# A nanobody against a bacterial ubiquitin-like domain

The surface this nanobody covers lies where a β-sheet meets a helix, on a bacterial ubiquitin-like domain-containing protein. The strands offer exposed backbone and polar side chains, the helix lines a hydrophobic patch, and lysines stand on either side. Every structure here is computed, and every statement about binding is inferred from those structures without any measurement.

Target sequence: MPKINVTIIDATGNKEQEAALPDDAPISRIMEVLLPKMKMPLTGPDNEPLSYKFHHKASGRQLKDSQTLSEAGVKEGDVLRLHPEITAG

Starting nanobody: QVQLVESGGGLVQAEGSLRLSCLVSGDVDSDAILGWYRQAPGKQREFVARIDAYGSTEYADSVRGRFTISKDNSKKTLYLQMGSLQPEDTAVYYCRLRGYLSYWGQGTQVTVSS

Here is the predicted structure of the unmutated complex.
Amino acid sequence: MPKINVTIIDATGNKEQEAALPDDAPISRIMEVLLPKMKMPLTGPDNEPLSYKFHHKASGRQLKDSQTLSEAGVKEGDVLRLHPEITAG
Amino acid sequence: QVQLVESGGGLVQAEGSLRLSCLVSGDVDSDAILGWYRQAPGKQREFVARIDAYGSTEYADSVRGRFTISKDNSKKTLYLQMGSLQPEDTAVYYCRLRGYLSYWGQGTQVTVSS
């Protein structure tokens, strides 16, 4: 299964995590595996559901959950920011 | 959380041998790829060897035939047997784990004197 090395950073930019992710799986599937491994919260401060998106630093775009990393143009060594979507606020 | 701790580095004369160890602790993916990288002063970190979950190995051309990567799953330890060492092998050697989350060890110094 082909994998691509990326650096994942949190919304603050203070923590970096290297990852080898499948480049042919939907991002939604990648998130299902990745978020528990990174111990990311699934609820916000008011117990609101959180969802996460990848922001692709090289292109400046937020990636769609239905895309693969290959379809999104993610290349070896790229940086993906893991951005929570807080619905209340 | 995964930790990688290298050991076995030191000073050795040219044509000598060393065995490096990397103790892997924590919850490791069953399909993780383990490897060794090295960084000489003033140079970029470079690939040395890797071993996948099925035991398949790959080596950099510069070390093929002289170095052997192996692992002992019961001891959770990755090894690098280095033979026929040359001064050009002098570097800090790093253990790496590649999985959904990837990790580096802190490194162990190998110095090969002429």
């Amino acid at each position: 299964m082909p994998k691509i090395n990326v650096t994942i950073i949190d919304a603050t930019g203070n923590k970096e995590q290297e990852a080898a992710l499948p480049d042919d799986a939907p991002i939604s599937r990648i998130m299902e595996v990745l978020l528990p491994k990174m111990k990311m919260p699934l609820t916000g401060p008011d117990n609101e559901p959180l969802s996460y998106k990848f922001h692709h630093k090289a292109s400046g775009r937020q990636l769609k959950d239905s895309q693969t990393l290959s379809e999104a143009g993610v290349k070896e060594g790229d940086v993906l920011r893991l951005h929570p979507e807080i619905t209340a606020g | 959380q995964v930790q990688l701790v290298e050991s076995g580095g030191g000073l050795v004369q040219a044509e000598g041998s060393l065995r490096l160890s990397c103790l892997v602790s924590g919850d490791v993916d069953s399909d993780a790829i383990l490897g060794w990288y090295r960084q000489a002063p003033g140079k970029q970190r470079e690939f040395v060897a890797r071993i996948d979950a099925y035991g398949s190995t790959e080596y950099a051309d510069s070390v093929r035939g002289r170095f052997t990567i192996s692992k002992d799953n019961s001891k959770k330890t990755l090894y690098l047997q280095m033979g026929s060492l040359q001064p050009e092998d002098t570097a800090v050697y790093y253990c790496r784990l590649r999985g959904y989350l990837s990790y580096w060890g802190q490194g162990t110094q190998v110095t090969v004197s002429s």

Numbering is sequential along each chain and follows no antibody scheme. The binder's CDR3 runs along the target strand carrying Gln17 to Ala20 and reaches onto the helix, while CDR1 aspartates meet target Lys3 and Lys37. Each variant is compared with the parent sequence, the best design up to that point.

## 1. Tyrosine 100 to arginine

Binder Tyr100, in CDR3, rests against target Leu21, Pro22, Ile30, Val33, Leu34 and Lys37. For arginine here, the model expects binding to fall sharply. The variant has no reliable placement on the target, probably because a positive charge suits neither the hydrophobic patch nor the neighbouring lysine.

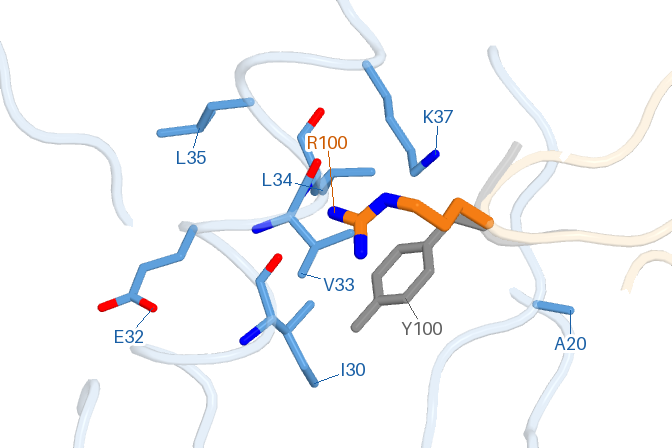
Tyrosine 100 to arginine, overlaid on the parent pose near target Ile30, Val33, Leu34 and Lys37, with the old side chain gray, the new one orange and the target blue. The close-ups each come from a single predicted structure, whose polar contacts are dashed; the description keeps to bonds found in a majority of the models.

## 2. Glycine 99 to aspartate, tyrosine 100 to isoleucine

Binder Gly99 hydrogen-bonds backbone to backbone with target Ala20, just before Tyr100 covers the patch. With both changed, affinity will probably drop steeply. No convincing complex emerges. Isoleucine may cover too little of the patch, or aspartate may disturb the backbone pairing; the two cannot be separated.

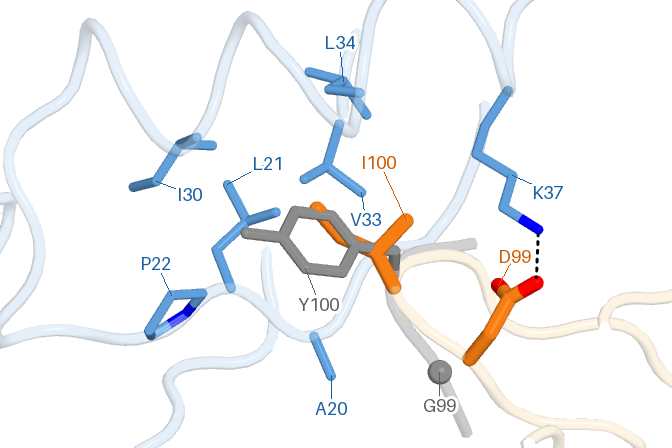
Glycine 99 to aspartate and tyrosine 100 to isoleucine, with target Ala20, Leu21, Pro22 and Val33.

## 3. Aspartate 29 to tyrosine

Binder Asp29, in CDR1, forms a salt bridge with target Lys37. Tyrosine may render the binder less potent than the parent sequence. The predicted pose becomes uncertain, and a neutral ring is presumably a poor substitute for a carboxylate opposite lysine.

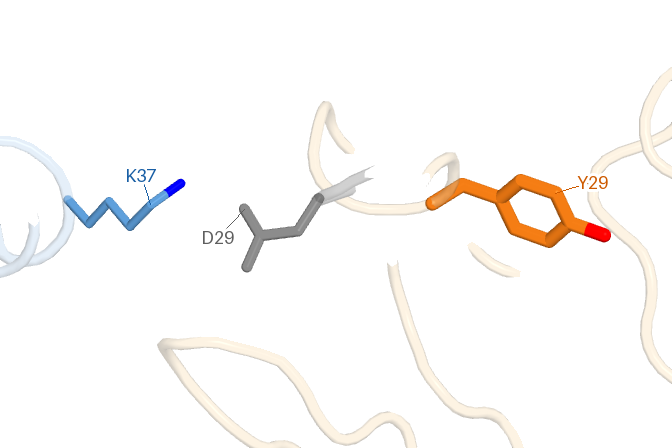
Aspartate 29 to tyrosine, overlaid on the parent pose beside target Lys37.

## 4. Aspartate 31 to lysine, serine 102 to glutamate

Binder Asp31 pairs with target Lys3, while Ser102 lies against target Glu18 and hydrogen-bonds through backbone to it and Gln17. With these changes, the binder is predicted to hold the target much less firmly, and no pose is trustworthy. Each puts like charges together, so repulsion could arise at either site.

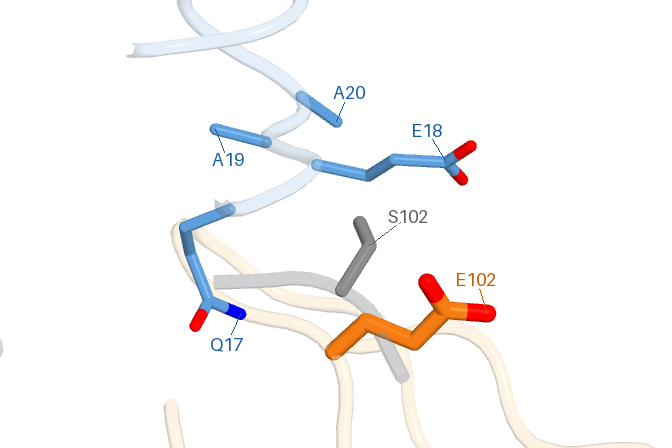
Serine 102 to glutamate, with target Gln17 through Ala20.

## 5. Glycine 99 to proline

Binder Gly99 supplies the backbone bond to target Ala20. For proline, the model expects a large fall in binding and cannot place the binder with confidence. Proline has no amide hydrogen and restricts the backbone, either of which could spoil pairing with a strand.

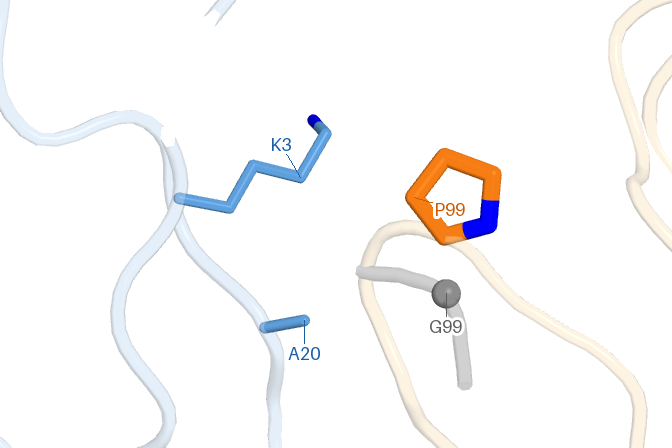
Glycine 99 to proline, with target Lys3 and Ala20.

## 6. Arginine 96 to tryptophan, tyrosine 100 to valine

Binder Arg96 makes a salt bridge with target Glu18, and Tyr100 occupies the hydrophobic patch. If both are replaced, affinity will probably decrease greatly. The complex is left undefined. Losing the charge pair and shrinking the side chain on the patch are both plausible causes.

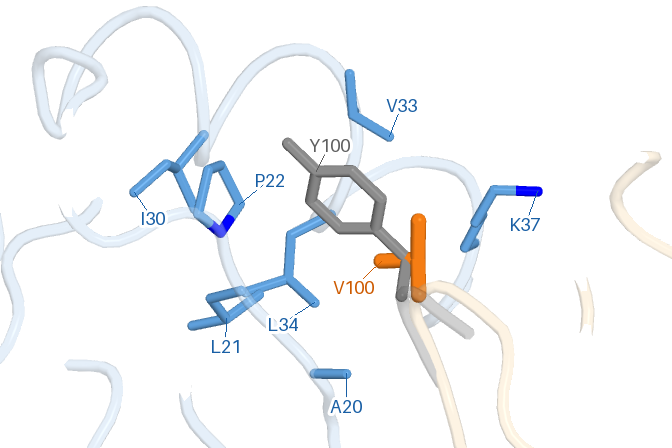
Tyrosine 100 to valine, with target Leu21, Pro22, Ile30, Val33 and Leu34.

## 7. Leucine 101 to alanine

Binder Leu101 nestles against target Gln17, Lys37 and Met38, between strand and helix. Alanine may leave the binder far less potent, and the prediction offers no dependable pose. A methyl group is probably too short to fill that space.

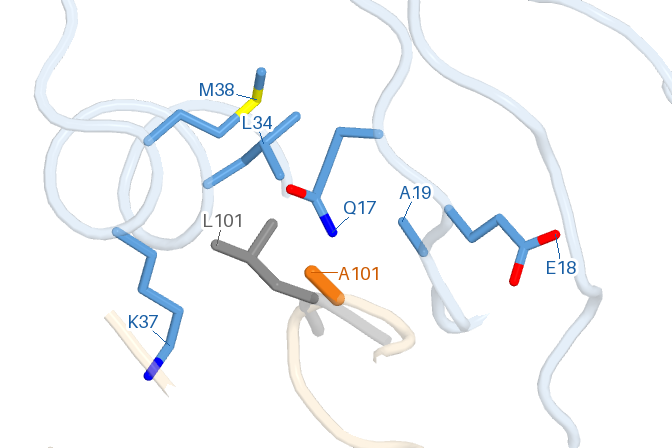
Leucine 101 to alanine, overlaid on the parent pose near target Gln17, Lys37 and Met38.

## 8. Tyrosine 103 to serine

Binder Tyr103, late in CDR3, only grazes target Gln17. With serine, the binder is predicted to hold the target more firmly, and this variant becomes the parent sequence.

Ser103 makes no lasting contact. Elsewhere, binder Asp27 gains packing and a salt bridge with target Lys37, and binder Ile33 meets target Lys3. Binder Leu101 leaves target Met38, and framework Trp104 loses its hydrogen bond to target Glu18. Removing the ring may let the binder settle differently, an indirect benefit.

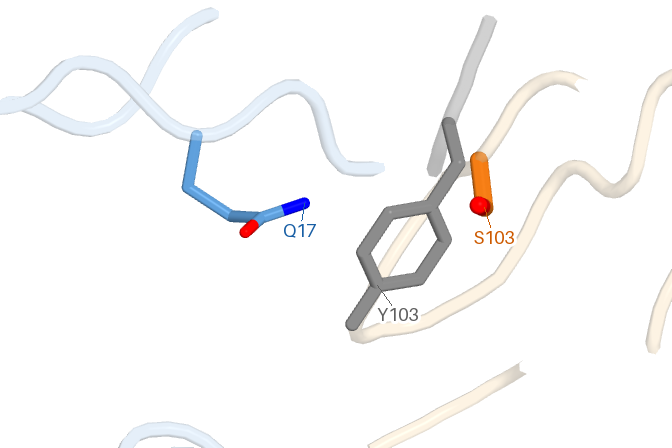
Tyrosine 103 to serine, with target Gln17.

## 9. Tyrosine 100 to aspartate, serine 102 to arginine

Binder Tyr100 covers the patch and Ser102 pairs with the strand at target Glu18. For this double change, the model expects binding to fall a long way. It finds no credible pose. A carboxylate among hydrophobic residues is likely costly, though the arginine may also contribute.

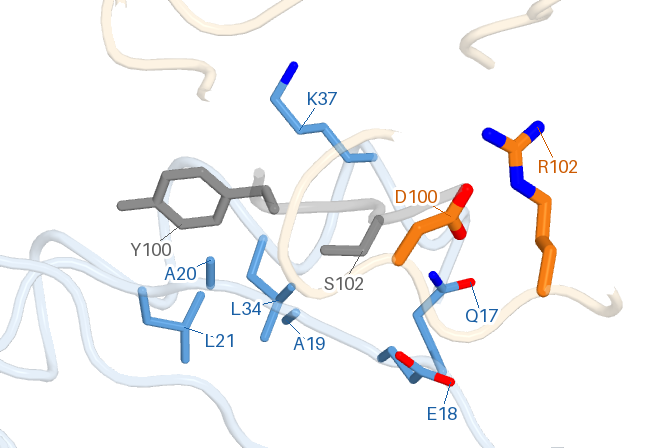
Tyrosine 100 to aspartate and serine 102 to arginine, overlaid on the parent pose near target Glu18, Leu21 and Leu34.

## 10. Tyrosine 100 to tryptophan, serine 103 to asparagine

Binder Tyr100 spans the patch from target Leu21 to Lys37, whereas Ser103 has no regular partner. With both changed, affinity will probably increase, and both are carried forward.

Trp100 touches the same target residues, and Asn103 remains free. Binder Arg98 gains a hydrogen bond to the backbone of target Lys3, while binder Asp27 and Ile33 give up their packing. The larger ring may cover the patch better, but neither change is tested alone.

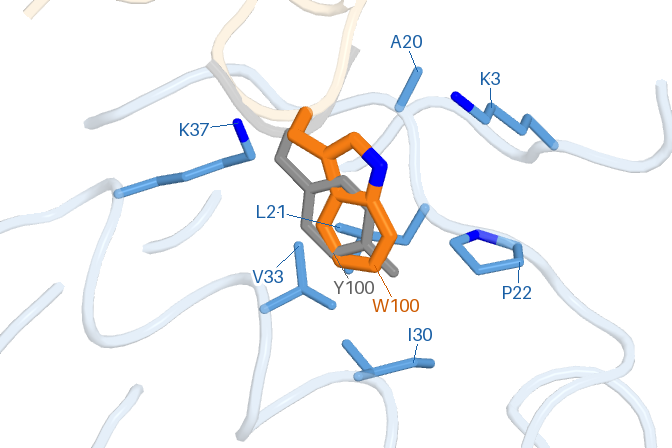
Tyrosine 100 to tryptophan, with target Leu21, Pro22, Ile30, Val33 and Lys37.

## 11. Serine 102 to arginine

Binder Ser102 holds to target Gln17 and Glu18 through backbone hydrogen bonds. Arginine alone may make the binder far less potent.

Arg102 keeps those bonds and reaches target Asn5, Ala19 and Ala20. Binder Trp100 adds a backbone bond to target Ala20, and binder Asn103 bonds to target Gln17. However, binder Arg98 loses its hold on target Lys3, Asn5 and Ala20. The new arginine seems to displace the existing one, and the added contacts do not compensate.

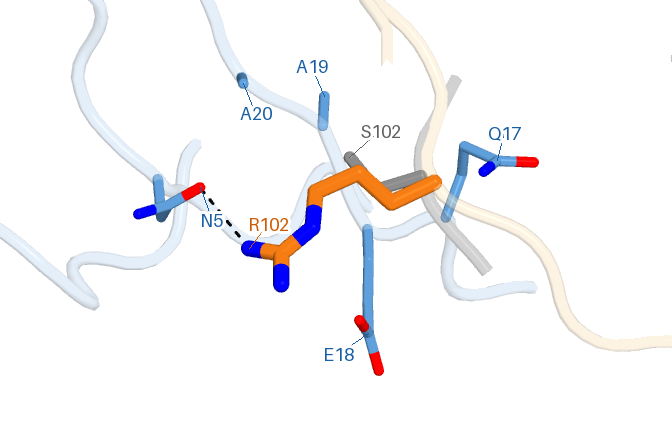
Serine 102 to arginine, with target Asn5 and Gln17 through Ala20.

## 12. Aspartate 27 to glycine, aspartate 31 to glycine

Binder Asp27 and Asp31 form salt bridges with target Lys37 and Lys3, respectively. With glycine at both, the modelled binder holds the target less firmly. Neither glycine keeps a contact, and binder Arg98 lets go of the target Lys3 backbone. Lost charge pairing and a looser CDR1 could both contribute.

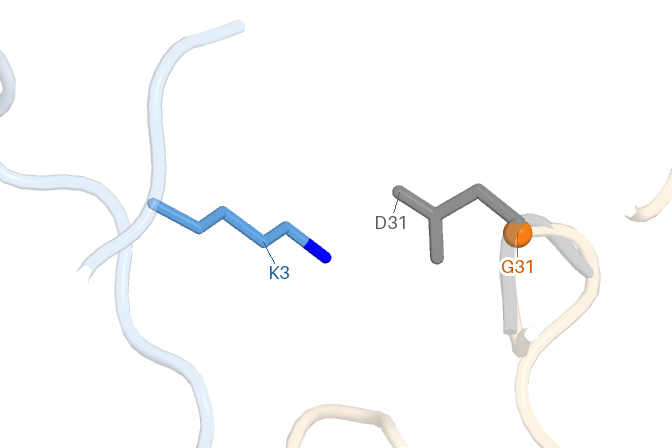
Aspartate 31 to glycine, with target Lys3.

## 13. Aspartate 31 to leucine, arginine 98 to asparagine

Binder Asp31 pairs with target Lys3. Binder Arg98 hydrogen-bonds to that lysine's backbone and to target Asn5, and lies against target Asn5 and Ala20. For the two changes, the model expects binding to fall.

Leu31 merely brushes Lys3, Asn98 keeps only the bond to Asn5, and binder Asp29 loses its bridge to target Lys37. Reduced charge at one position and reduced reach at the other could each be responsible.

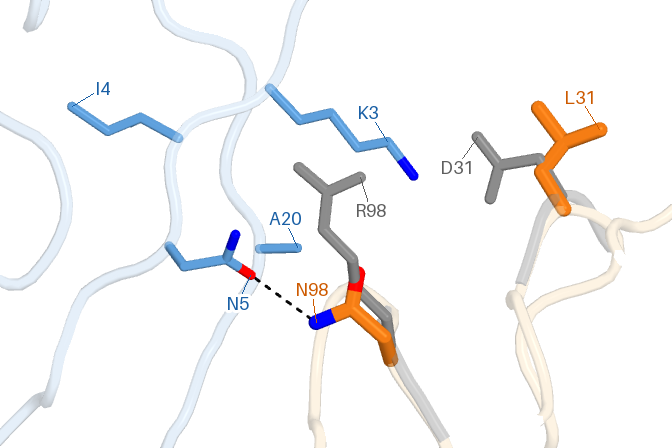
Aspartate 31 to leucine and arginine 98 to asparagine, with target Lys3, Asn5 and Ala20.

## 14. Aspartate 29 to glycine

Binder Asp29 is still paired with target Lys37. With glycine in its place, affinity will probably decrease. Gly29 hardly reaches the lysine, and binder Arg98 loses its bond to the target Lys3 backbone. As with tyrosine, the missing carboxylate is the simplest explanation.

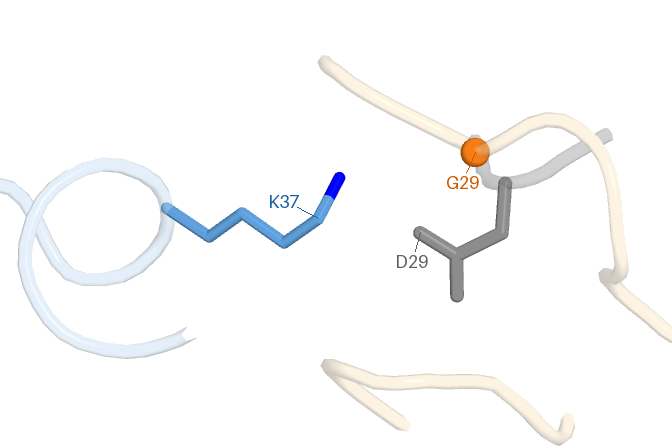
Aspartate 29 to glycine, with target Lys37.

## 15. Leucine 101 to glutamine

Binder Leu101 now sits against target Gln17 and Lys37. Glutamine may render the binder much less potent, and no well-defined complex is predicted. Glutamine is about leucine's size but polar, so together with alanine it suggests that this site needs nonpolar bulk.

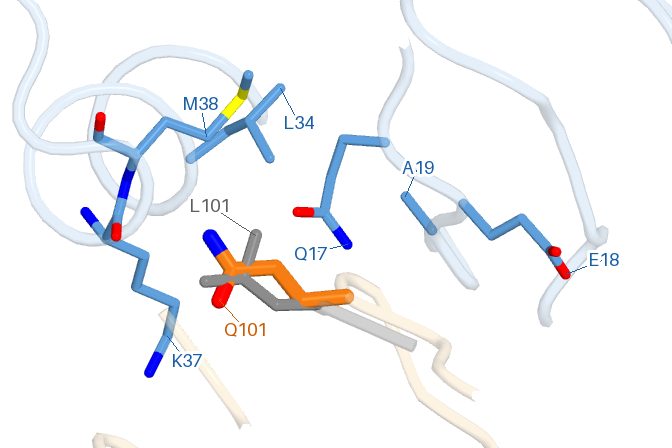
Leucine 101 to glutamine, overlaid on the parent pose near target Gln17, Leu34 and Lys37.

## 16. Aspartate 31 to asparagine, glycine 99 to leucine

Binder Asp31 bridges to target Lys3, and Gly99 bonds to the backbone of target Ala20. With these changes, the binder is predicted to grip far less firmly, and its placement is unresolved. Asparagine removes a charge and leucine may crowd the strand; either could do the damage.

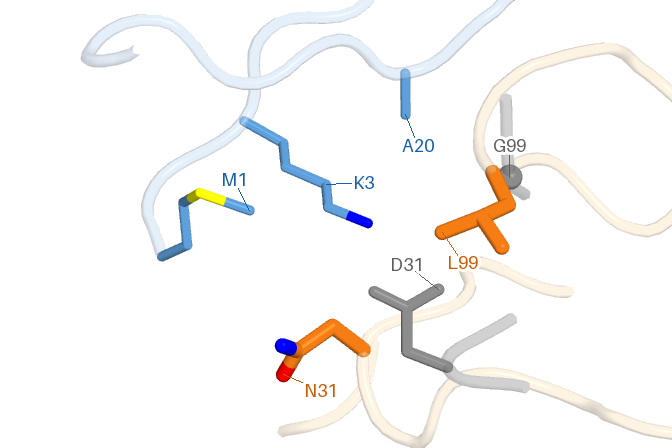
Aspartate 31 to asparagine and glycine 99 to leucine, with target Met1, Lys3 and Ala20.

## 17. Aspartate 29 to alanine

Binder Asp29 offers its carboxylate to target Lys37. For alanine, the model expects binding to fall steeply.

Ala29 makes no consistent contact. Binder Arg98 parts from the target's Lys3 backbone and Ala20, while binder Trp100 gains a backbone bond to Ala20. Loss of charge fits all three replacements here, but the contacts do not clearly explain why alanine fares worst.

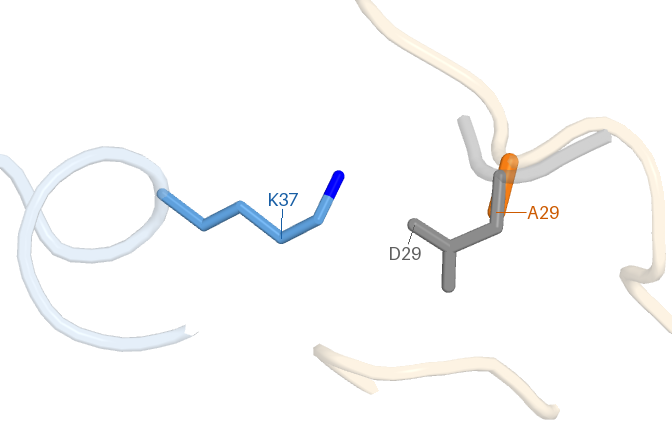
Aspartate 29 to alanine, with target Lys37.

## 18. Serine 102 to asparagine

Binder Ser102 lies along the strand at target Gln17 and Glu18. With asparagine, affinity will probably decrease substantially.

Asn102 keeps serine's contacts, and binder Trp100 gains the backbone bond to target Ala20. However, binder Asp31 loses its bridge to target Lys3, and binder Arg98 its hydrogen bonds to target Lys3 and Asn5. As with arginine, a larger side chain here appears to unsettle Arg98.

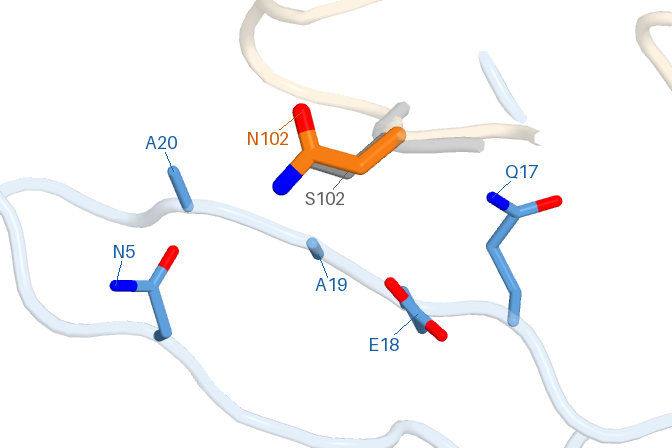
Serine 102 to asparagine, with target Asn5 and Gln17 through Ala20.

## 19. Glycine 99 to alanine

Binder Gly99 meets target Ala20 backbone to backbone. Alanine may render the binder more potent than the parent sequence, and the change is kept.

Ala99 makes the same bond, so the contacts do not explain the predicted gain. A methyl group may steady the loop while avoiding proline's constraints and the bulk of leucine or aspartate.

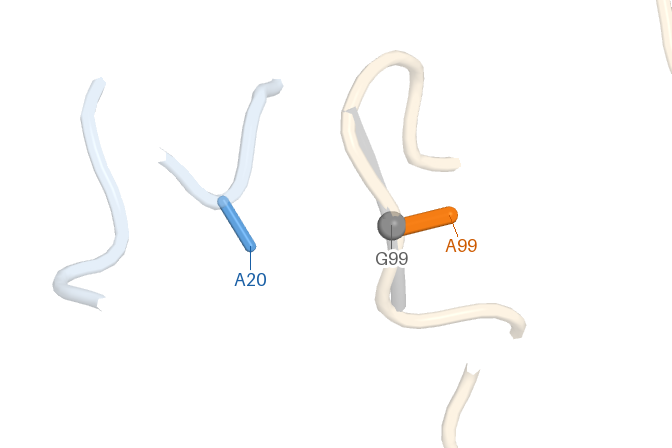
Glycine 99 to alanine, with target Ala20.

## The final design

Variant 19 is the best overall. It carries glycine 99 to alanine, tyrosine 100 to tryptophan and tyrosine 103 to asparagine, and is predicted to bind far better than the start. Its interface is confidently modelled and again includes the bond from binder Trp104 to target Glu18.

Final sequence: QVQLVESGGGLVQAEGSLRLSCLVSGDVDSDAILGWYRQAPGKQREFVARIDAYGSTEYADSVRGRFTISKDNSKKTLYLQMGSLQPEDTAVYYCRLRAWLSNWGQGTQVTVSS

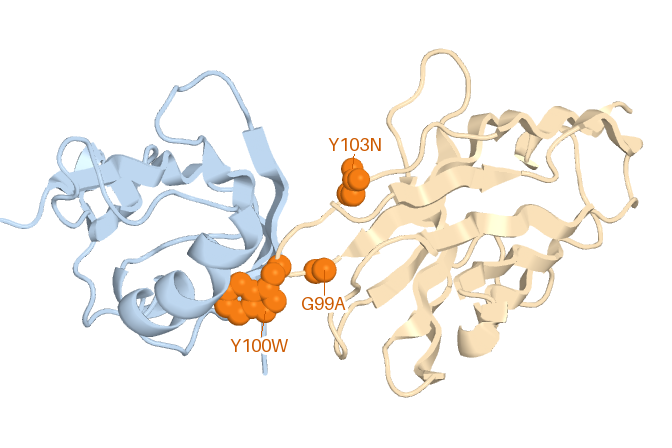
The final complex, with the target pale blue, the binder pale orange and the side chains that differ from the start as orange spheres.

## What this target wants

The predictions favor a CDR3 that pairs with the target backbone at Glu18 and Ala20 while laying nonpolar side chains against the helix. That means a large aromatic at binder position 100, over target Leu21, Pro22, Ile30, Val33 and Leu34, with leucine at 101. The flanking strand-pairing residues do best when small: alanine at 99 and serine at 102. Position 103 needs no contact and does well with a modest polar residue.

Around this core, the predictions favor complementary charges: binder Asp29 opposite target Lys37, Asp31 opposite target Lys3, and Arg96 opposite target Glu18. Binder Arg98 reaches across to target Lys3 and Asn5. Of these binder residues, only Asp29 is tested alone, so its case is the firmest.

The predictions argue against charge on the hydrophobic patch, a small or polar residue at 101, proline at 99, and a neutral residue at 29. They also disfavor a larger side chain at 102, even one that adds contacts of its own.